# A helical minibinder on a CsoR family regulator

The starting design is a 75-residue minibinder that lays its second and third helices against a CsoR family transcriptional regulator from unclassified Lachnospiraceae.

Target sequence: MEENSLTQTEQHEHHHSHSHTHDEKEIRAIINRVSRSIGHLQKVKSMLEEGEDCSDVLIQMMAVRSELKSTGKLLLKEHMEHCMVEAVAEKDEESIDKLEKAIDMFVND

Starting binder: GLQRRYEIFKEKLEDFVAKTSSPFAYRVAKILLKFLPIIFANVTTEEEEKLAEEALKIAIRILEILEEQEAAAKQ

Predicted starting complex, target first:
């Protein structure tokens, strides 16, 4: 009994020879988070242009910063999962160098 | 719970760093010691817990690979 269901069986079914869809779905989710933060920051800009109270602007600005930190953690985990494991298995020191630099930048933020 | 599993793993990772003679393994383990605290800082929501658990599993797998590489090198 085969069926073209809208169920979630297709989330892993499309791609036994390609990890493309899994990476693309996770990256798309991160992009959506970034898009929302862009919209939120645009509102912060409008609040400043309209002369809204500085305390209210700061609250919104700090909320955007918090959103970006959360999105950054997700991106970092995704990067570790799809790049670090393979780089370690292959002893690919160049890829590991790039990963360490990214982690160091996140720590120093 | 998750925080305790992280703390136990962190101690195991620190022990591995102290004992390994492989410069490569040492470096990778030190990177994991930088990565995990970023993720485990202020874990308060279910989404953050899921992320942290996934990150811990990734780190555990990486240490397993390092241990396998060291075991193979001693043969």
């Amino acid at each position: 009994m085969e069926e073209n269901s809208l169920t979630q069986t297709e989330q892993h079914e499309h791609h036994h020879s390609h990890s493309h869809t899994h990476d693309e779905k996770e990256i798309r989710a991160i992009i959506n988070r970034v898009s929302r933060s862009i919209g939120h920051l645009q509102k912060v800009k409008s609040m400043l242009e309209e002369g809204e109270d500085c305390s209210d602007v700061l609250i919104q600005m700090m909320a955007v910063r918090s959103e970006l930190k959360s999105t950054g953690k997700l991106l970092l985990k995704e990067h570790m999962e799809h790049c670090m494991v393979e780089a370690v298995a292959e002893k690919d020191e160049e890829s590991i160098d790039k990963l360490e630099k990214a982690i160091d930048m996140f720590v120093n933020d | 719970g998750l925080q305790r599993r992280y703390e136990i793993f962190k101690e195991k990772l620190e022990d591995f760093v102290a004992k390994t003679s492989s410069p490569f393994a040492y470096r990778v383990a030190k990177i994991l010691l930088k990565f995990l605290p970023i993720i485990f800082a202020n874990v308060t929501t279910e989404e953050e817990e899921k992320l942290a658990e996934e990150a811990l599993k990734i780190a555990i797998r990486i240490l397993e690979i390092l241990e396998e590489q060291e075991a193979a090198a001693k043969q």

Binder helix 2 brings hydrophobic side chains to target L76, M80 and M84, and basic ones to D97, E100 and D104. Helix 3 follows the target from K73 to K91. All structures, gains and losses here are computational estimates, not measurements. Each step mutates the running best binder, and the contact partners named belong to the target.

## The middle of helices 2 and 3

The first step combines K34Y and R61W. K34 forms salt bridges with E100 and D104, while R61 grazes V85. Predicted target engagement falls sharply relative to the running best. Y34 lies against I103 and V107 and hydrogen-bonds to D104, and W61 rests on V85. The added aromatic surface may not repay the lost charge pairing.

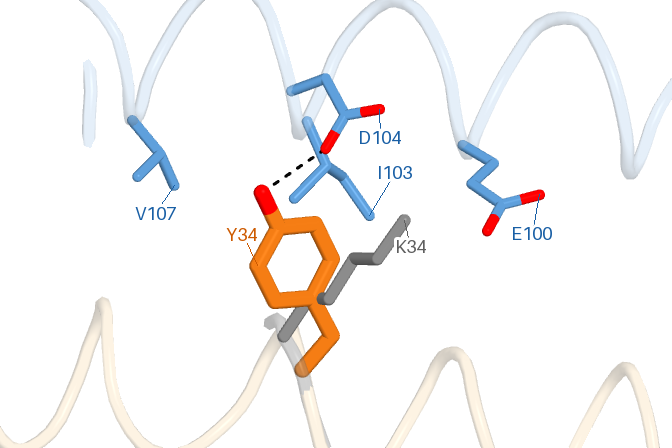
K34Y near target E100, I103, D104 and V107, with the old side chain gray, the new one orange and target residues blue. Throughout, dashed lines are the polar contacts of just the one model drawn; the text goes by what most predictions agree on, which may be fewer bonds.

R61W is next paired with F35M, replacing a ring that contacts L76, K77 and M80. In the modelled complex, this variant binds less favorably than the running best. M35 gives up K77 and reaches M84 and I103. A flexible chain may fill this site less well, although W61, present in both steps, could be responsible.

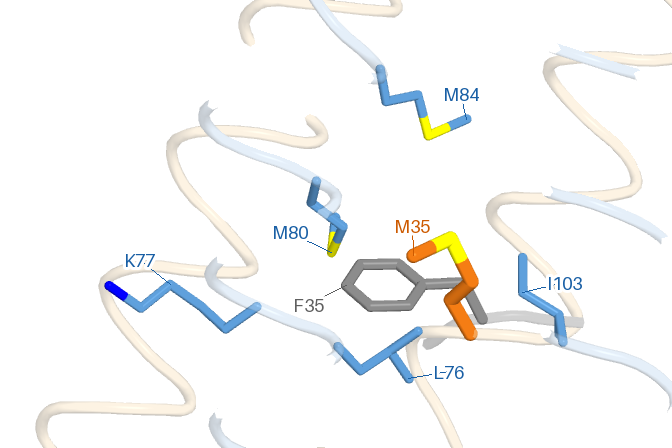
F35M with target L76, K77, M80, M84 and I103.

V28I and I58P alter a valine touching V88 and an isoleucine spanning K77, M80 and E81. In this binder, the pair is predicted to boost binding, and it becomes the running best. I28 extends to M84 and I96, plausibly filling a hydrophobic gap. P58 retains only E81, and proline usually strains a helix, so the contacts suggest no benefit there. Neither mutation is tested alone.

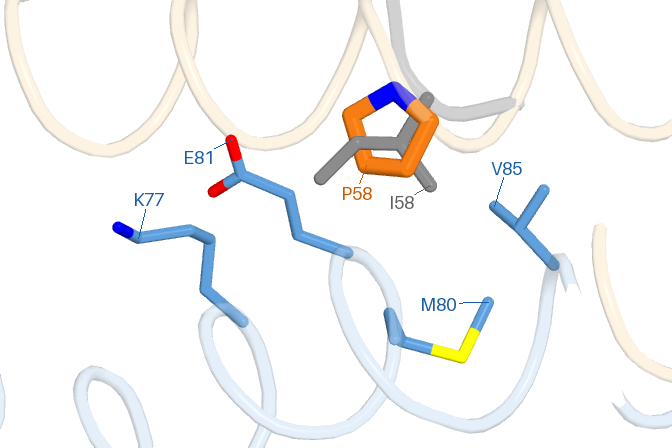
I58P with target K77, M80, E81 and V85.

## The periphery and the acidic patch

E46P and E68A remove helix 3 glutamates that have no stable partner on the target. Computed engagement is comparable to the running best, and neither is kept. The replacements also stay clear of the target, which probably explains the tolerance.

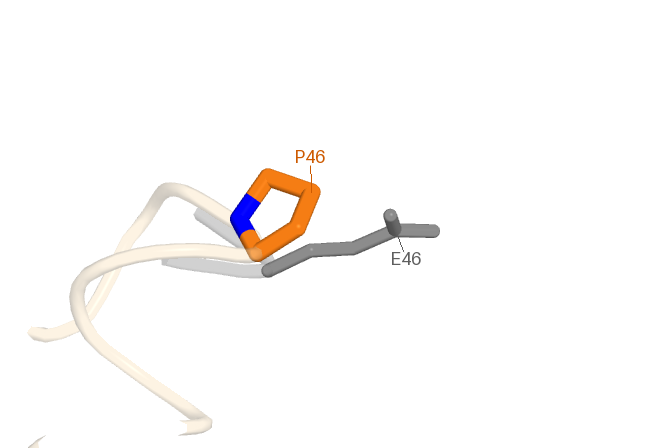
E46P, with no target residue near enough to draw.

R27M and I65Y replace an arginine paired with D97 and E100 and an isoleucine resting on V88 and A89. The variant is modelled to bind far less favorably, with no reliable placement on the target. Lost charge pairing or crowding by tyrosine could each contribute.

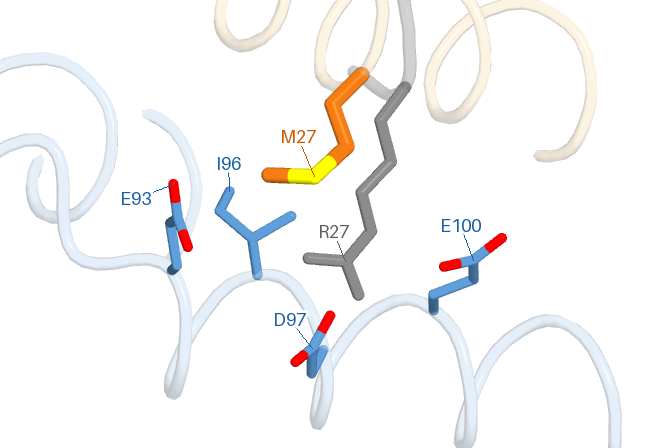
R27M with target E93, I96, D97 and E100.

R27K changes the same arginine, alongside I38Y, where isoleucine nestles among L76, F106 and V107. Together they are predicted to reduce binding. K27 preserves both salt bridges, while Y38 trades L76 for K73. The ring may fit poorly, though lysine may also be an imperfect substitute for arginine.

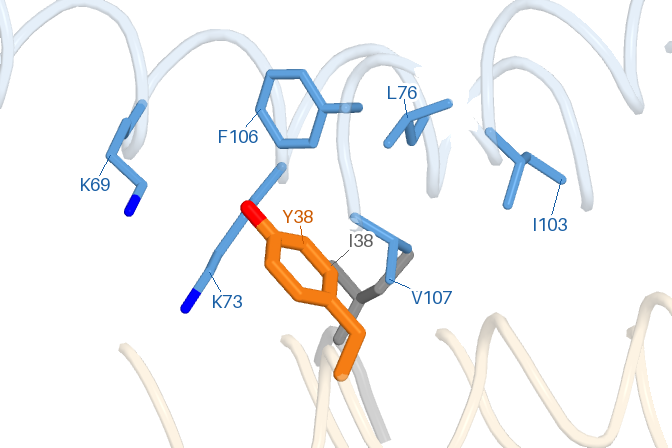
I38Y with target K73, L76, I103, F106 and V107.

R27A and K34D together replace the basic residues facing D97, E100 and D104. The computed effect on engagement is a large reduction, and no dependable bound arrangement emerges. Removing positive charges while placing a carboxylate beside an acidic surface probably turns attraction into repulsion.

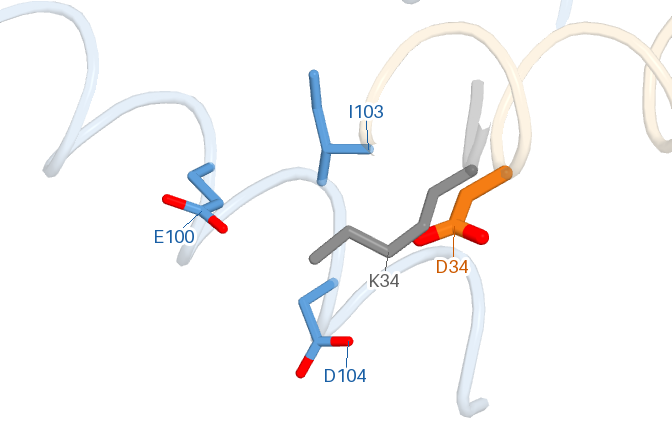
K34D with target E100, I103 and D104.

V17I, in helix 1, is combined with E46P; neither original residue makes lasting target contact. In the model, this variant binds about as favorably as the running best and is not retained. Both new side chains remain outside the interface.

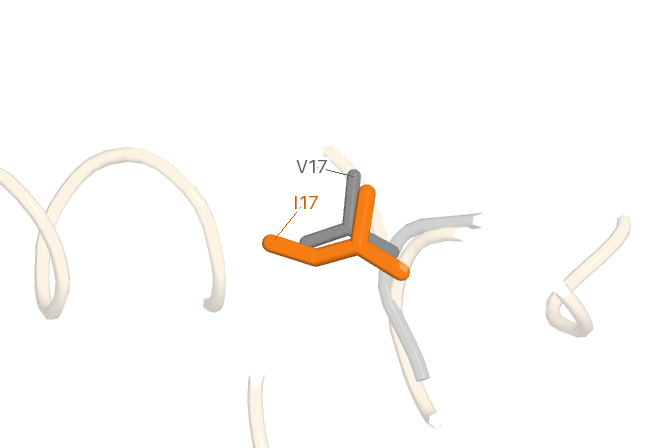
V17I, with no target residue within drawing range.

## The hydrophobic face and its borders

L51I and L66A change leucines that touch K73, L74 and K77, and V88, respectively. The pair is predicted to leave binding essentially unaltered and is set aside. I51 loses K77 and A66 leaves the target, while binder E47 regains a starting salt bridge to R33. The lost contacts appear dispensable or compensated.

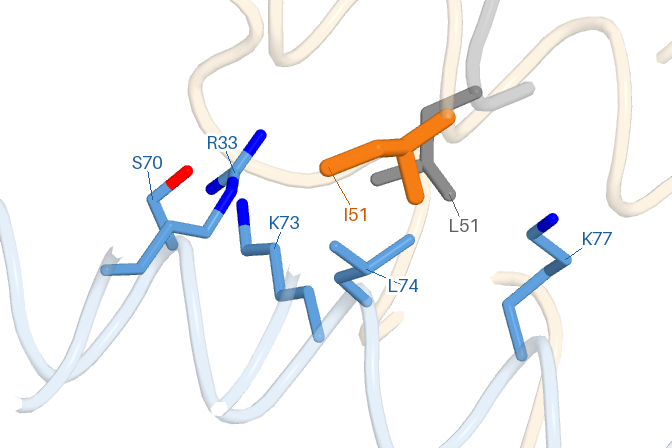
L51I with target R33, S70, K73, L74 and K77.

K34Y again replaces the partner of E100 and D104, now with I62N at a residue contacting M84, V85 and V88. Predicted engagement drops far below the running best, leaving no trustworthy pose. Asparagine would put a polar amide on a hydrophobic surface, probably compounding the loss of lysine.

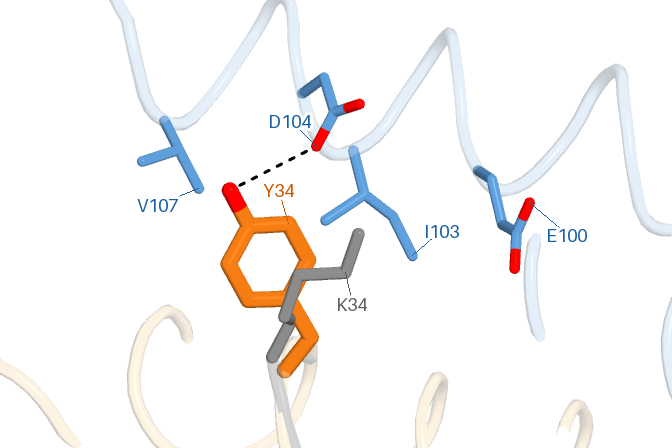
K34Y beside target E100, I103, D104 and V107.

A55S and P58T alter residues lying against K77 and E81, respectively. The modelled variant binds about as well as the running best, which stays. S55 only brushes K77, and T58 shifts to M80. Proline thus seems not to be essential at 58.

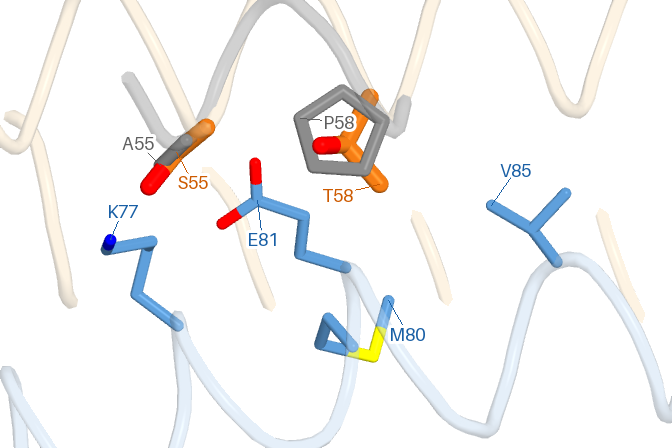
P58T and A55S with target K77, M80, E81 and V85.

A55F enlarges the alanine beside K77, and I65M replaces the isoleucine on V88 and A89. They are predicted to reduce binding greatly. F55 adds M80 and M65 adds V85, but binder F24 loses I96 and binder I62 loses V88. The new side chains may push their neighbors out of register.

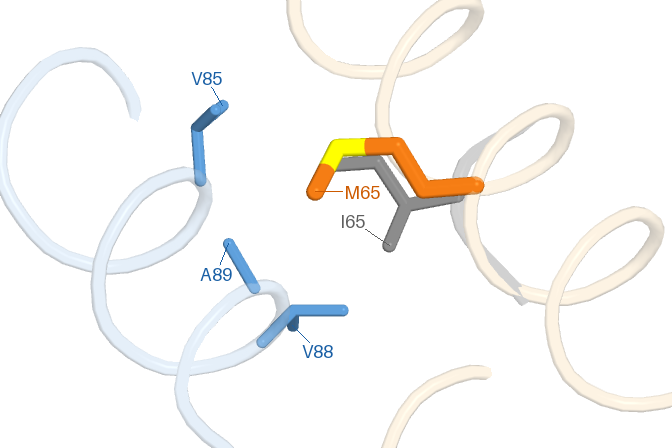
I65M with target V85, V88 and A89.

I28T and E47Y change the isoleucine spanning M84, V88 and I96 and a glutamate only loosely touching R33. Computed engagement is reduced relative to the running best. Y47 leans on R33 and hydrogen-bonds to it, but T28 keeps only V88. This is consistent with position 28 favoring hydrophobic bulk, although the tyrosine's effect is not separated.

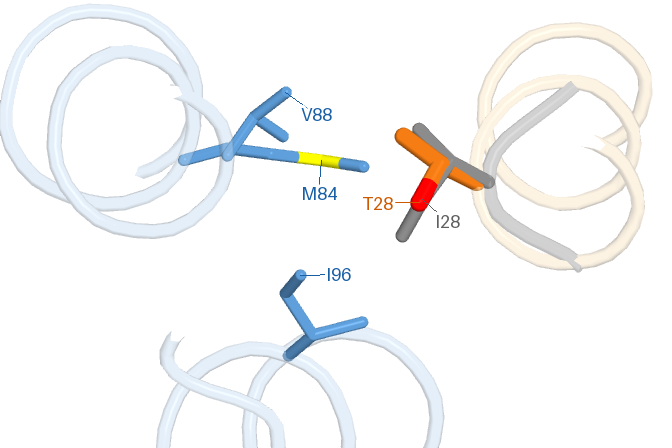
I28T with target M84, V88 and I96.

## Around target K73 and M84

V17I, I39Q and A55S come together: V17 is away from the target, I39 touches K73, and A55 touches K77. In the modelled complex the variant binds more favorably, and all three are carried forward. Q39 hydrogen-bonds to the K73 backbone, and the backbone of binder I38 also bonds to K73. I17 stays remote and S55 skims K77. Since those two appeared earlier in neutral pairs, glutamine is the likeliest contributor, though it is not isolated.

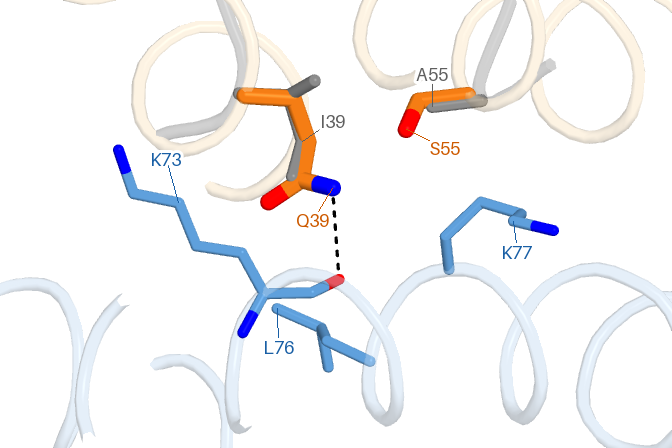
I39Q and A55S with target K73, L76 and K77.

K19E changes a helix 1 residue without steady target contact, and I62M changes the isoleucine on M84, V85 and V88. The pair is predicted to make little difference to binding and is not kept. E19 remains uninvolved and M62 adds M80. That gain may be offset as binder I31 loses M84 and binder I38 loses L76.

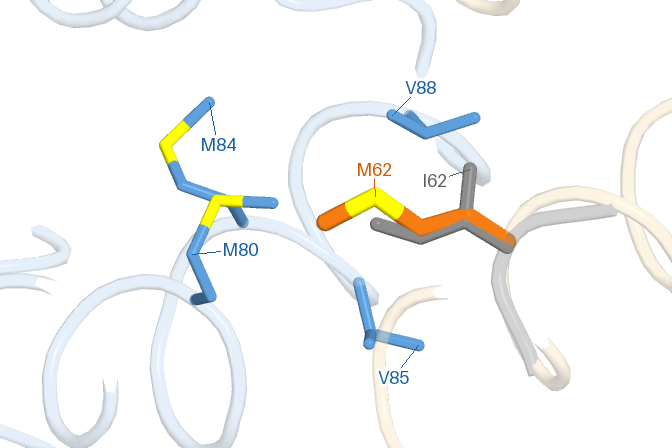
I62M with target M80, M84, V85 and V88.

I62M is then paired with P37A, which replaces a helix 2 proline lacking stable target contact. Predicted engagement improves, giving a new running best. M62 gains M80 and releases V88, while A37 stays off the target. Binder R27 adds a salt bridge to E93, and K34 loses E100 but keeps D104. Because I62M was neutral alongside K19E, alanine may help by regularizing helix 2, possibly in concert with methionine.

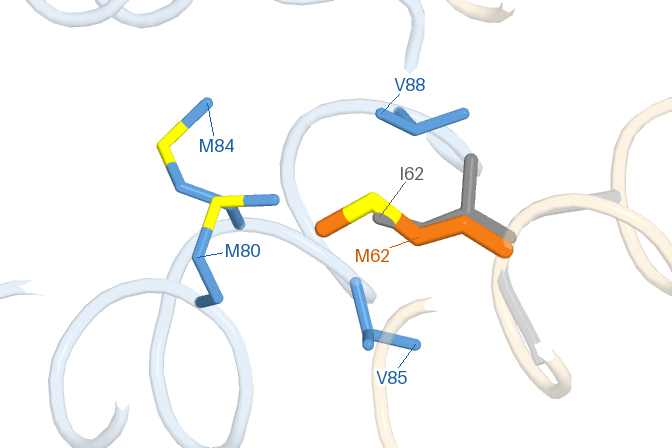
I62M among target M80, M84, V85 and V88.

## What the target asks of a binder

The best design carries V17I, V28I, P37A, I39Q, A55S, I58P and I62M. It is predicted to bind far better than the start, with a confidently modelled interface.

Final binder: GLQRRYEIFKEKLEDFIAKTSSPFAYRIAKILLKFLAIQFANVTTEEEEKLAEESLKPAIRMLEILEEQEAAAKQ

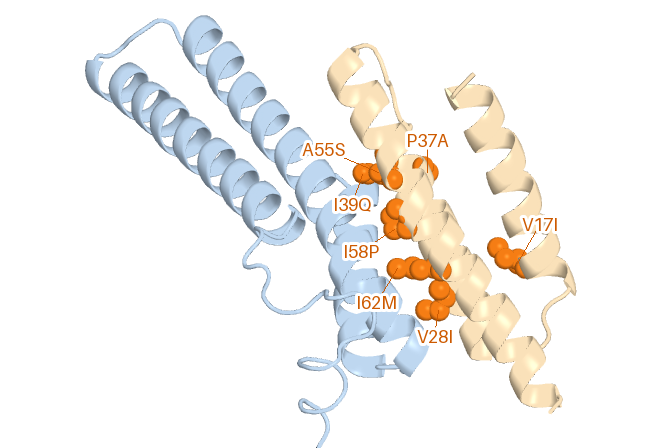
The final complex, with the target pale blue, the binder pale orange and side chains that differ from the start as orange spheres.

Although mutations were always made in combination, the predictions favor a fitted hydrophobic face with charged and polar borders. Binder F24, I28, F35, M62 and I65 cover target L76, M80, M84, V85, V88, A89 and I96, while I38 meets I103, F106 and V107. Binder R27 and K34 supply positive charge to the acidic stretch from E93 to D104, and Q39 offers a hydrogen bond to the K73 backbone. Alanine appears suitable at binder position 37, and positions 17, 19, 46, 66 and 68 seem tolerant.

The predictions disfavor variants that remove the charge at binder position 27 or 34, put polar groups at 28 or 62, swap the phenylalanine at 35 for methionine, or add aromatic bulk at 38, 55, 61 or 65.